Designing a nanobody against an avian beta-galactoside-binding lectin

The target is a beta-galactoside-binding lectin from birds: MSCQGPVCTNLGLKPGQRLTVKGIIAPNAKSFVMNLGKDSTHLGLHFNPRFDAHGDVNLIVCNSKKMEEWGTEQRETVFPFQKGAPIEITFSINPSDLTVHLPGHQFSFPNRLGLSVFDYFDTHGDFTLRSVSWE

The starting nanobody, numbered sequentially along its chain, is: QVQLQESGGGLVQAGGSLRLSCAASRSISYFYSINWYRQPPGMQRELVATISGGGVTNYADSVKGRFTISRDRARNTVYLQMNSLKPEDTGVYYCNADKDYYSDADSNGYWGQGTQVTVSS

Predicted starting complex, target first:
């Protein structure tokens, strides 16, 4: 396992494990991204809260990427984020899906790629990463 | 090596219609989004419409109900159907594609050369 800034590789996450990400949403945030998968071209989950981006307001957009091609978007309307606030997000790995745990809310995203191991995490956008942990 | 080629611009009378095309050299699903921007005379470039790799569309308020973005995955082409055109729709229309999400202009975006749309009153 190694993390260099906003990118972690060789995580070795398997069903039954979870990844917890803590950080601060920028005071003027428009959106941020967290990706979890095999590598940057194979994402089991692309997680994109949008305060105001791509024509979306206060909407979570999730997708997958397989061999550099994006899949079908899943859109979540519960938006428990505040600009400038700290937040903790947990991703639970299950055999057939991932559970995204947010303050007061959770939802699932299907494991479309059928990944048995999640080795890759990164974060982008209007989010300052403070810690990444897994169990 | 990604190329975007716009076509379909021209002169049209107010109330008329035009259909713009953007042919991409890669699969539409390769891109995080494919977007139409326009630059009115003397103004900054503004987003008009977007379509995601998964086919979800969004529009600027000024064009909602009049413009439709669509795609032909077999031809790697994205279209902008522009109906009920107004003189304020005049400008250079650009096709733009983002490979990944980033909040600012970065080197991952691709732009076409633009096509002129002129709407006469």

All structures and binding changes here are computed rather than measured, and reflect how a structure prediction model judges each variant's interface.

What happens when Tyr102, in the nanobody's CDR3 loop, becomes His? Result: predicted affinity is about the same, and the starting design remains the baseline. Tyr102 rests against the target's His124, whereas the histidine only brushes the target's His54. The tyrosine's packing appears dispensable.

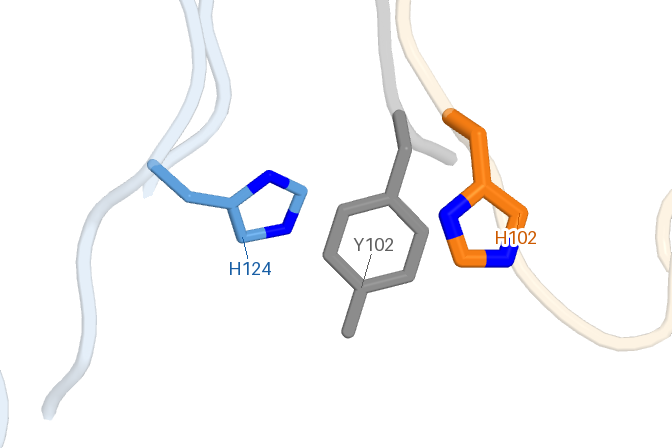
Tyr102 to His near the target's His124, with the old side chain gray, the new one orange and target residues blue. These views use one predicted model apiece and draw its polar contacts as dashes; only those that persist from model to model count as bonds in the text.

How does CDR3 respond to Lys99 to Met, Asp100 to Trp and Tyr102 to Gln? Result: predicted affinity falls, so the baseline stands. Trp100 finds new packing on the target's Val33 and His124, but Met99 loses the salt bridge to its Glu68, and Gln102 makes no lasting contact. The added hydrophobic surface may not repay those losses.

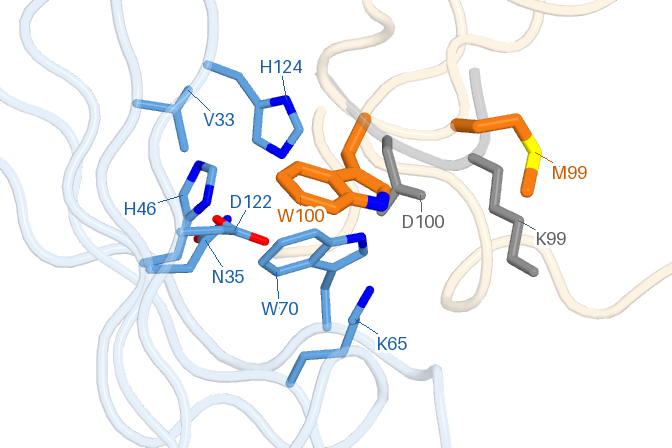
Asp100 to Trp and Lys99 to Met, with target residues including Val33, Lys65, Trp70 and His124.

What about Ser27 to Arg in CDR1, with Ser52 to Tyr and Gly54 to Gln in CDR2? Result: predicted affinity is far lower, and the mutant is dropped. In the baseline, Ser52 hydrogen-bonds to the target's Glu73, while Ser27 and Gly54 lie at the fringe of the interface. All three replacements are larger, so crowding is possible, but the model cannot place this mutant reliably enough to read its contacts.

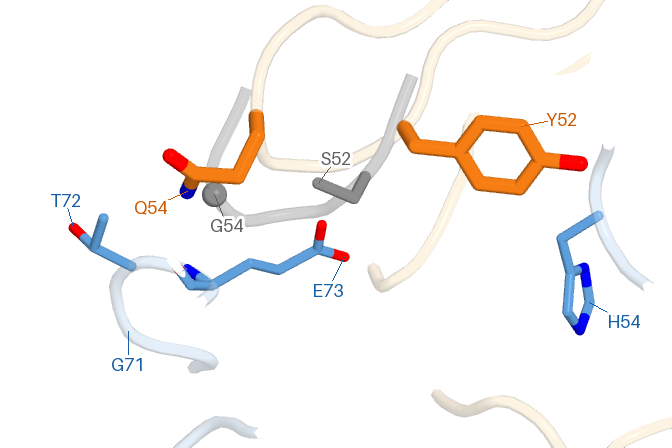
Gly54 to Gln and Ser52 to Tyr, beside the target's His54, Gly71, Thr72 and Glu73.

What does Tyr101 to Asn do in CDR3? Result: predicted affinity rises sharply, and this mutant becomes the baseline. The tyrosine touches the target's Ser31 and Val33, while asparagine hydrogen-bonds to its His46, Asn48 and His54. A short amide that both donates and accepts hydrogen bonds seems well matched to this polar cluster. Elsewhere, the nanobody's Ser27 gains a hydrogen bond to the target's Glu69, Tyr32 gives up its bond to His46, and Val56 loses its packing on Arg75.

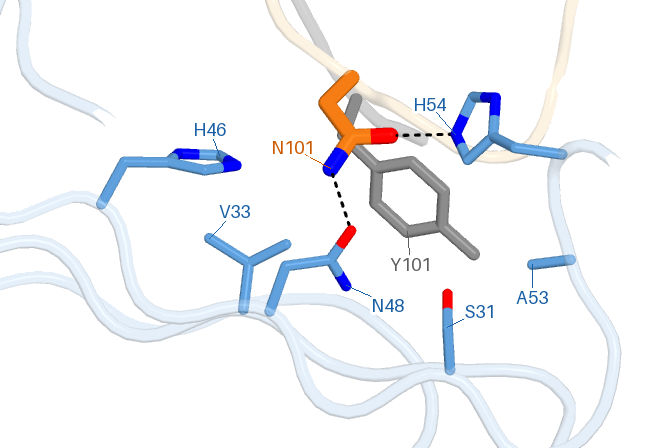
Tyr101 to Asn among the target's Ser31, Val33, His46, Asn48 and His54.

What follows from one substitution in each loop: Tyr30 to Gln, Gly53 to Thr and Lys99 to His? Result: predicted affinity drops steeply, and the Asn101 baseline stays. Thr53 gains packing on the target's Trp70, and His99 keeps a backbone hydrogen bond to it. However, both Tyr30's packing and Lys99's salt bridge with the target's Glu68 disappear, as does Ser27's bond to Glu69. A weaker hold on this acidic pair is a plausible cause.

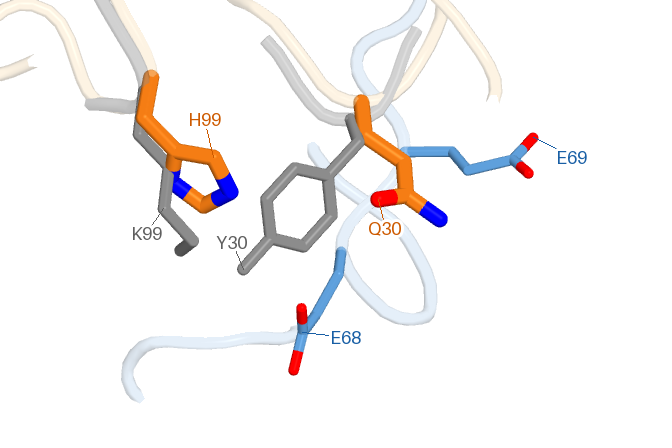
Lys99 to His and Tyr30 to Gln, near the target's Glu68 and Glu69.

How do Tyr32 to Leu in CDR1, Asn58 to Tyr in CDR2 and Lys99 to Ser in CDR3 fare together? Result: predicted affinity is much lower, and none is kept. No dependable binding geometry emerges, so only the old contacts offer clues. Tyr32 lies against the target's His46, His54 and Trp70 and hydrogen-bonds to its Asn48 and Arg50, a double role that leucine cannot fill. Asn58 and Lys99 also make polar contacts, so the loss cannot be pinned on Tyr32 alone.

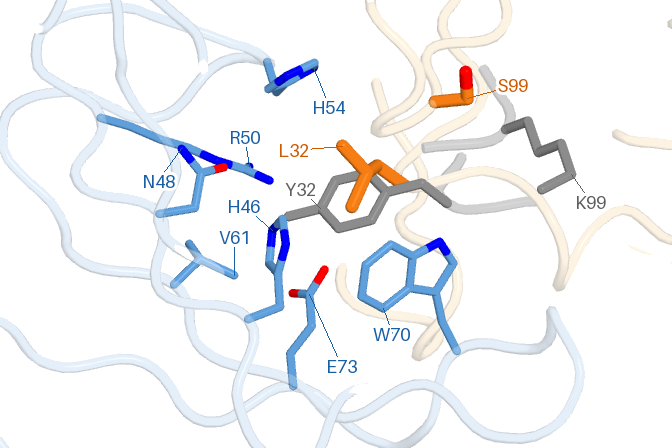
Tyr32 to Leu and Lys99 to Ser, with target residues including His46, Asn48, Arg50, His54 and Trp70.

What if Ser27 becomes Thr in CDR1, while Ser52 and Gly54 both become Tyr in CDR2? Result: a large fall in predicted affinity leaves the baseline unchanged. Thr27 preserves the bond to the target's Glu69, Tyr52 hydrogen-bonds to its His54, and Tyr54 to its Thr72. Yet the nanobody's contacts with Glu73 through positions 52 and 56 go, and Tyr32 no longer packs on His54. The new rings may disturb the existing fit more than they add to it.

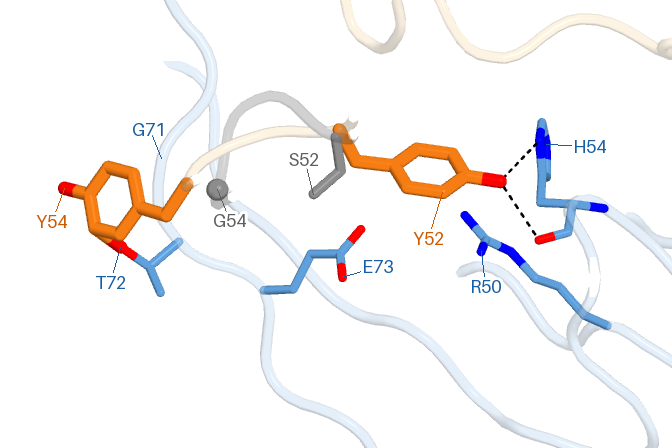
Gly54 to Tyr and Ser52 to Tyr, near the target's Arg50, His54, Gly71, Thr72 and Glu73.

What comes of Thr57 to Ala in CDR2, with Asn101 to Tyr and Tyr102 to Pro in CDR3? Result: predicted affinity is lower, and the baseline holds. Position 57 has no stable contact either way, and Pro102 packs on the target's His54 instead of His124. Tyr101 returns to the target's Ser31 and Val33, giving up asparagine's hydrogen bonds. That is the likeliest cost, given the earlier single substitution here.

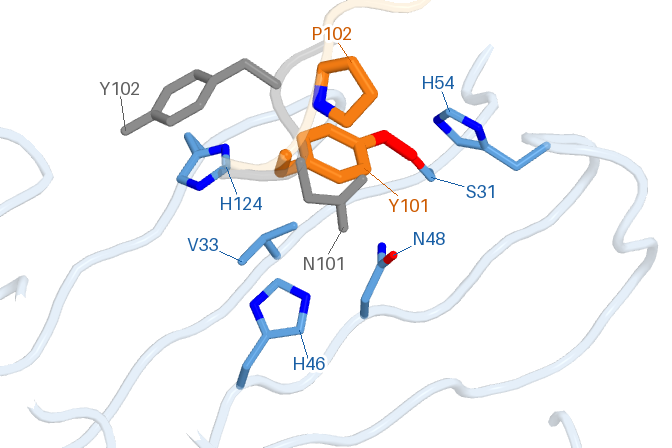
Asn101 to Tyr and Tyr102 to Pro, with the target's Ser31, Val33, His46, Asn48, His54 and His124.

What is the effect of Gly53 to Ser and Val56 to His in CDR2, plus Tyr102 to His in CDR3? Result: predicted affinity is higher, and all three enter the baseline. Where glycine hardly reached the target, Ser53 hydrogen-bonds to its Asn63 and Gly71 backbone and packs on its Trp70. His56 trades valine's contact with the target's Glu73 for packing and a hydrogen bond with Arg75. His102 sits on the target's His124, as tyrosine did. Since that substitution was neutral alone, the CDR2 pair probably supplies the gain.

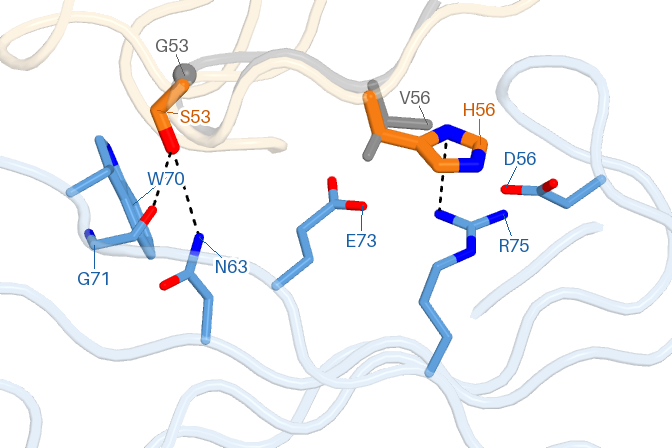
Val56 to His and Gly53 to Ser, with target residues including Asn63, Trp70, Gly71, Glu73 and Arg75.

How about Asn58 to Leu in CDR2, with His102 to Tyr and Ser103 to Ile in CDR3? Result: predicted affinity falls, and the mutant is set aside. Tyr102 keeps the contact with the target's His124, and Ile103 adds one with its Gly125. Leu58 still fits against the target's Gly55, but cannot make asparagine's hydrogen bonds to Asp56 and the His54 backbone. This suggests that position 58 needs polarity as well as shape.

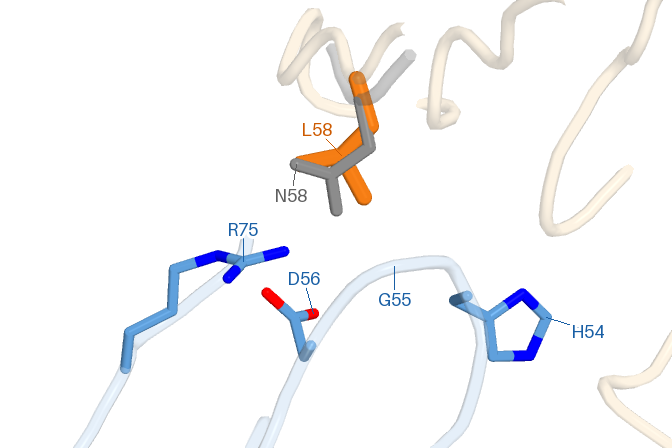
Asn58 to Leu beside the target's His54, Gly55, Asp56 and Arg75.

What does Tyr30 to Arg do in CDR1? Result: predicted affinity holds roughly level, so the baseline keeps Tyr30. Packing on the target's Glu68 gives way to a salt bridge with the same residue. The two seem to be worth about the same, perhaps because pairing charges means stripping water from both.

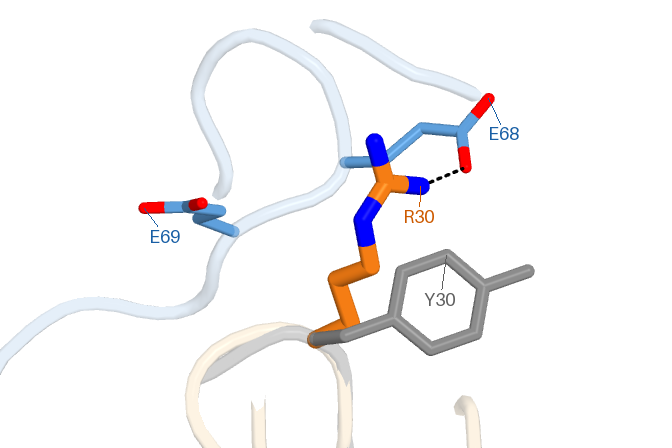
Tyr30 to Arg near the target's Glu68 and Glu69.

What happens with Phe31 to Leu in CDR1, and Ser53 to Leu and His56 to Glu in CDR2? Result: predicted affinity is far lower, and the baseline is retained. Position 31 only grazes the target's Trp70 either way. Leu53 still packs on Trp70 but loses both of serine's hydrogen bonds. Glu56 lies against the target's Arg75 with neither a hydrogen bond nor a salt bridge, despite the opposite charge. Losing these CDR2 bonds probably accounts for much of the fall.

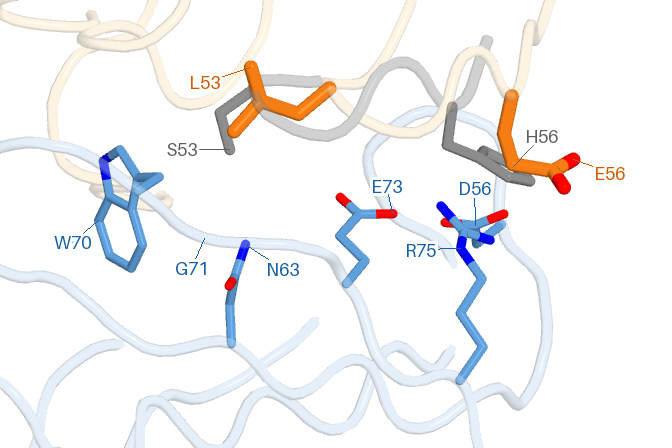
Ser53 to Leu and His56 to Glu, with target residues including Asn63, Trp70, Gly71 and Arg75.

How does CDR3 take Lys99 to Glu, Asn101 to Tyr and His102 to Tyr? Result: predicted affinity falls a long way, and nothing carries forward. Tyr102 adds a hydrogen bond to the target's His124, but Tyr101 replaces asparagine's three polar partners with packing alone. Glu99 loses the backbone bond to the target's Trp70, and the neighboring Asp100 loses its salt bridge to the target's Lys65. Ser53's bond to Gly71 goes too, so the cost may be spread over several positions.

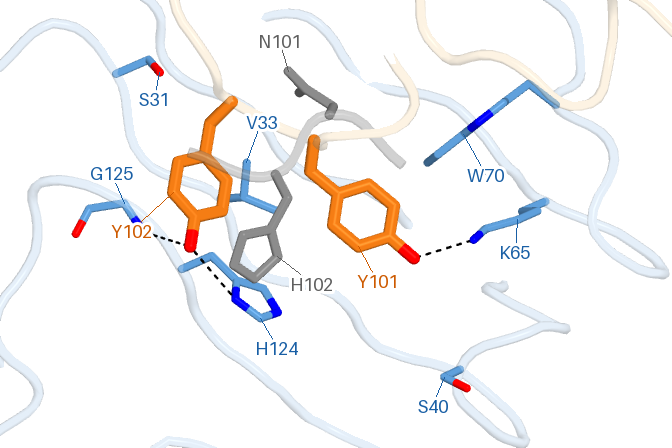
Asn101 to Tyr and His102 to Tyr, with target residues including Val33, Lys65, Trp70 and His124.

What about Ser52 to Gly in CDR2, with Ala105 to Ser and Ser107 to Asp in CDR3? Result: predicted affinity rises, making this the new baseline. Gly52 gives up serine's hydrogen bond to the target's Glu73, and positions 105 and 107 have no sustained target contact before or after. The contacts do not explain the gain, though a change in loop shape or flexibility might.

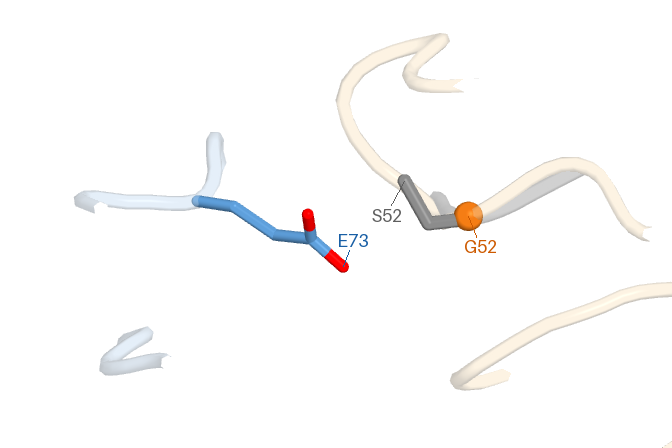
Ser52 to Gly next to the target's Glu73.

What does Thr50 to Asn do at the base of CDR2? Result: predicted affinity is essentially unchanged, and Thr50 stays. Both small polar side chains only skim the target's His54, so the substitution alters little at the interface.

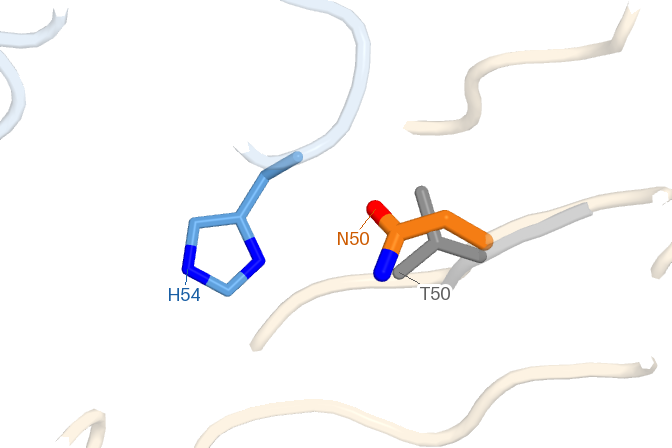
Thr50 to Asn near the target's His54.

The best design carries Ser52 to Gly, Gly53 to Ser, Val56 to His, Tyr101 to Asn, Tyr102 to His, Ala105 to Ser and Ser107 to Asp. Its interface is modelled with confidence, and its predicted affinity is far higher than the starting nanobody's. Its sequence is: QVQLQESGGGLVQAGGSLRLSCAASRSISYFYSINWYRQPPGMQRELVATIGSGGHTNYADSVKGRFTISRDRARNTVYLQMNSLKPEDTGVYYCNADKDNHSDSDDNGYWGQGTQVTVSS

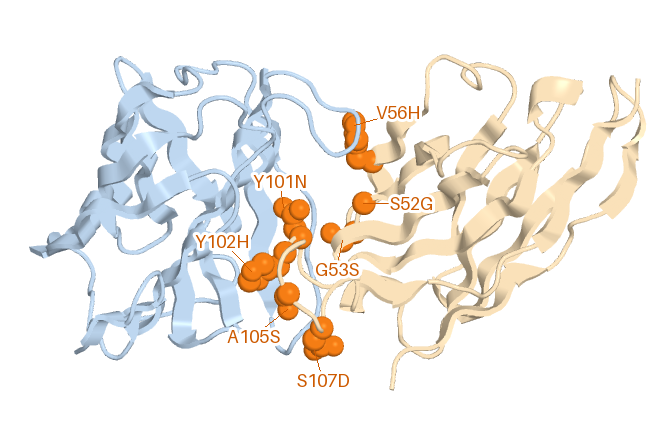
The final complex, with the target pale blue, the nanobody pale orange and side chains that differ from the start as orange spheres.

For this lectin, the predictions favor well-placed hydrogen bonds over added bulk. The clearest preference is for a short amide, Asn101, facing the target's His46, Asn48 and His54. Beside it, Tyr32 offers a ring for the target's Trp70 and a hydroxyl for its Asn48 and Arg50. In CDR2, the favored combination is a small hydroxyl at 53 for the target's Asn63 and Gly71, histidine at 56 for its Arg75, and an amide at 58 for its Asp56 and His54 backbone. Ser27 and Ser29 hold the target's Glu69, Lys99 bonds through the backbone to its Trp70, and Asp100 pairs with its Lys65.

There is latitude for Tyr or Arg at nanobody position 30, Thr or Asn at 50, and Tyr or His at 102. The predictions argue against tyrosine at 101 and, less firmly because those substitutions came in groups, against large side chains at 52 and 54, leucine at 32, 53 or 58, glutamate at 56, and replacing Lys99.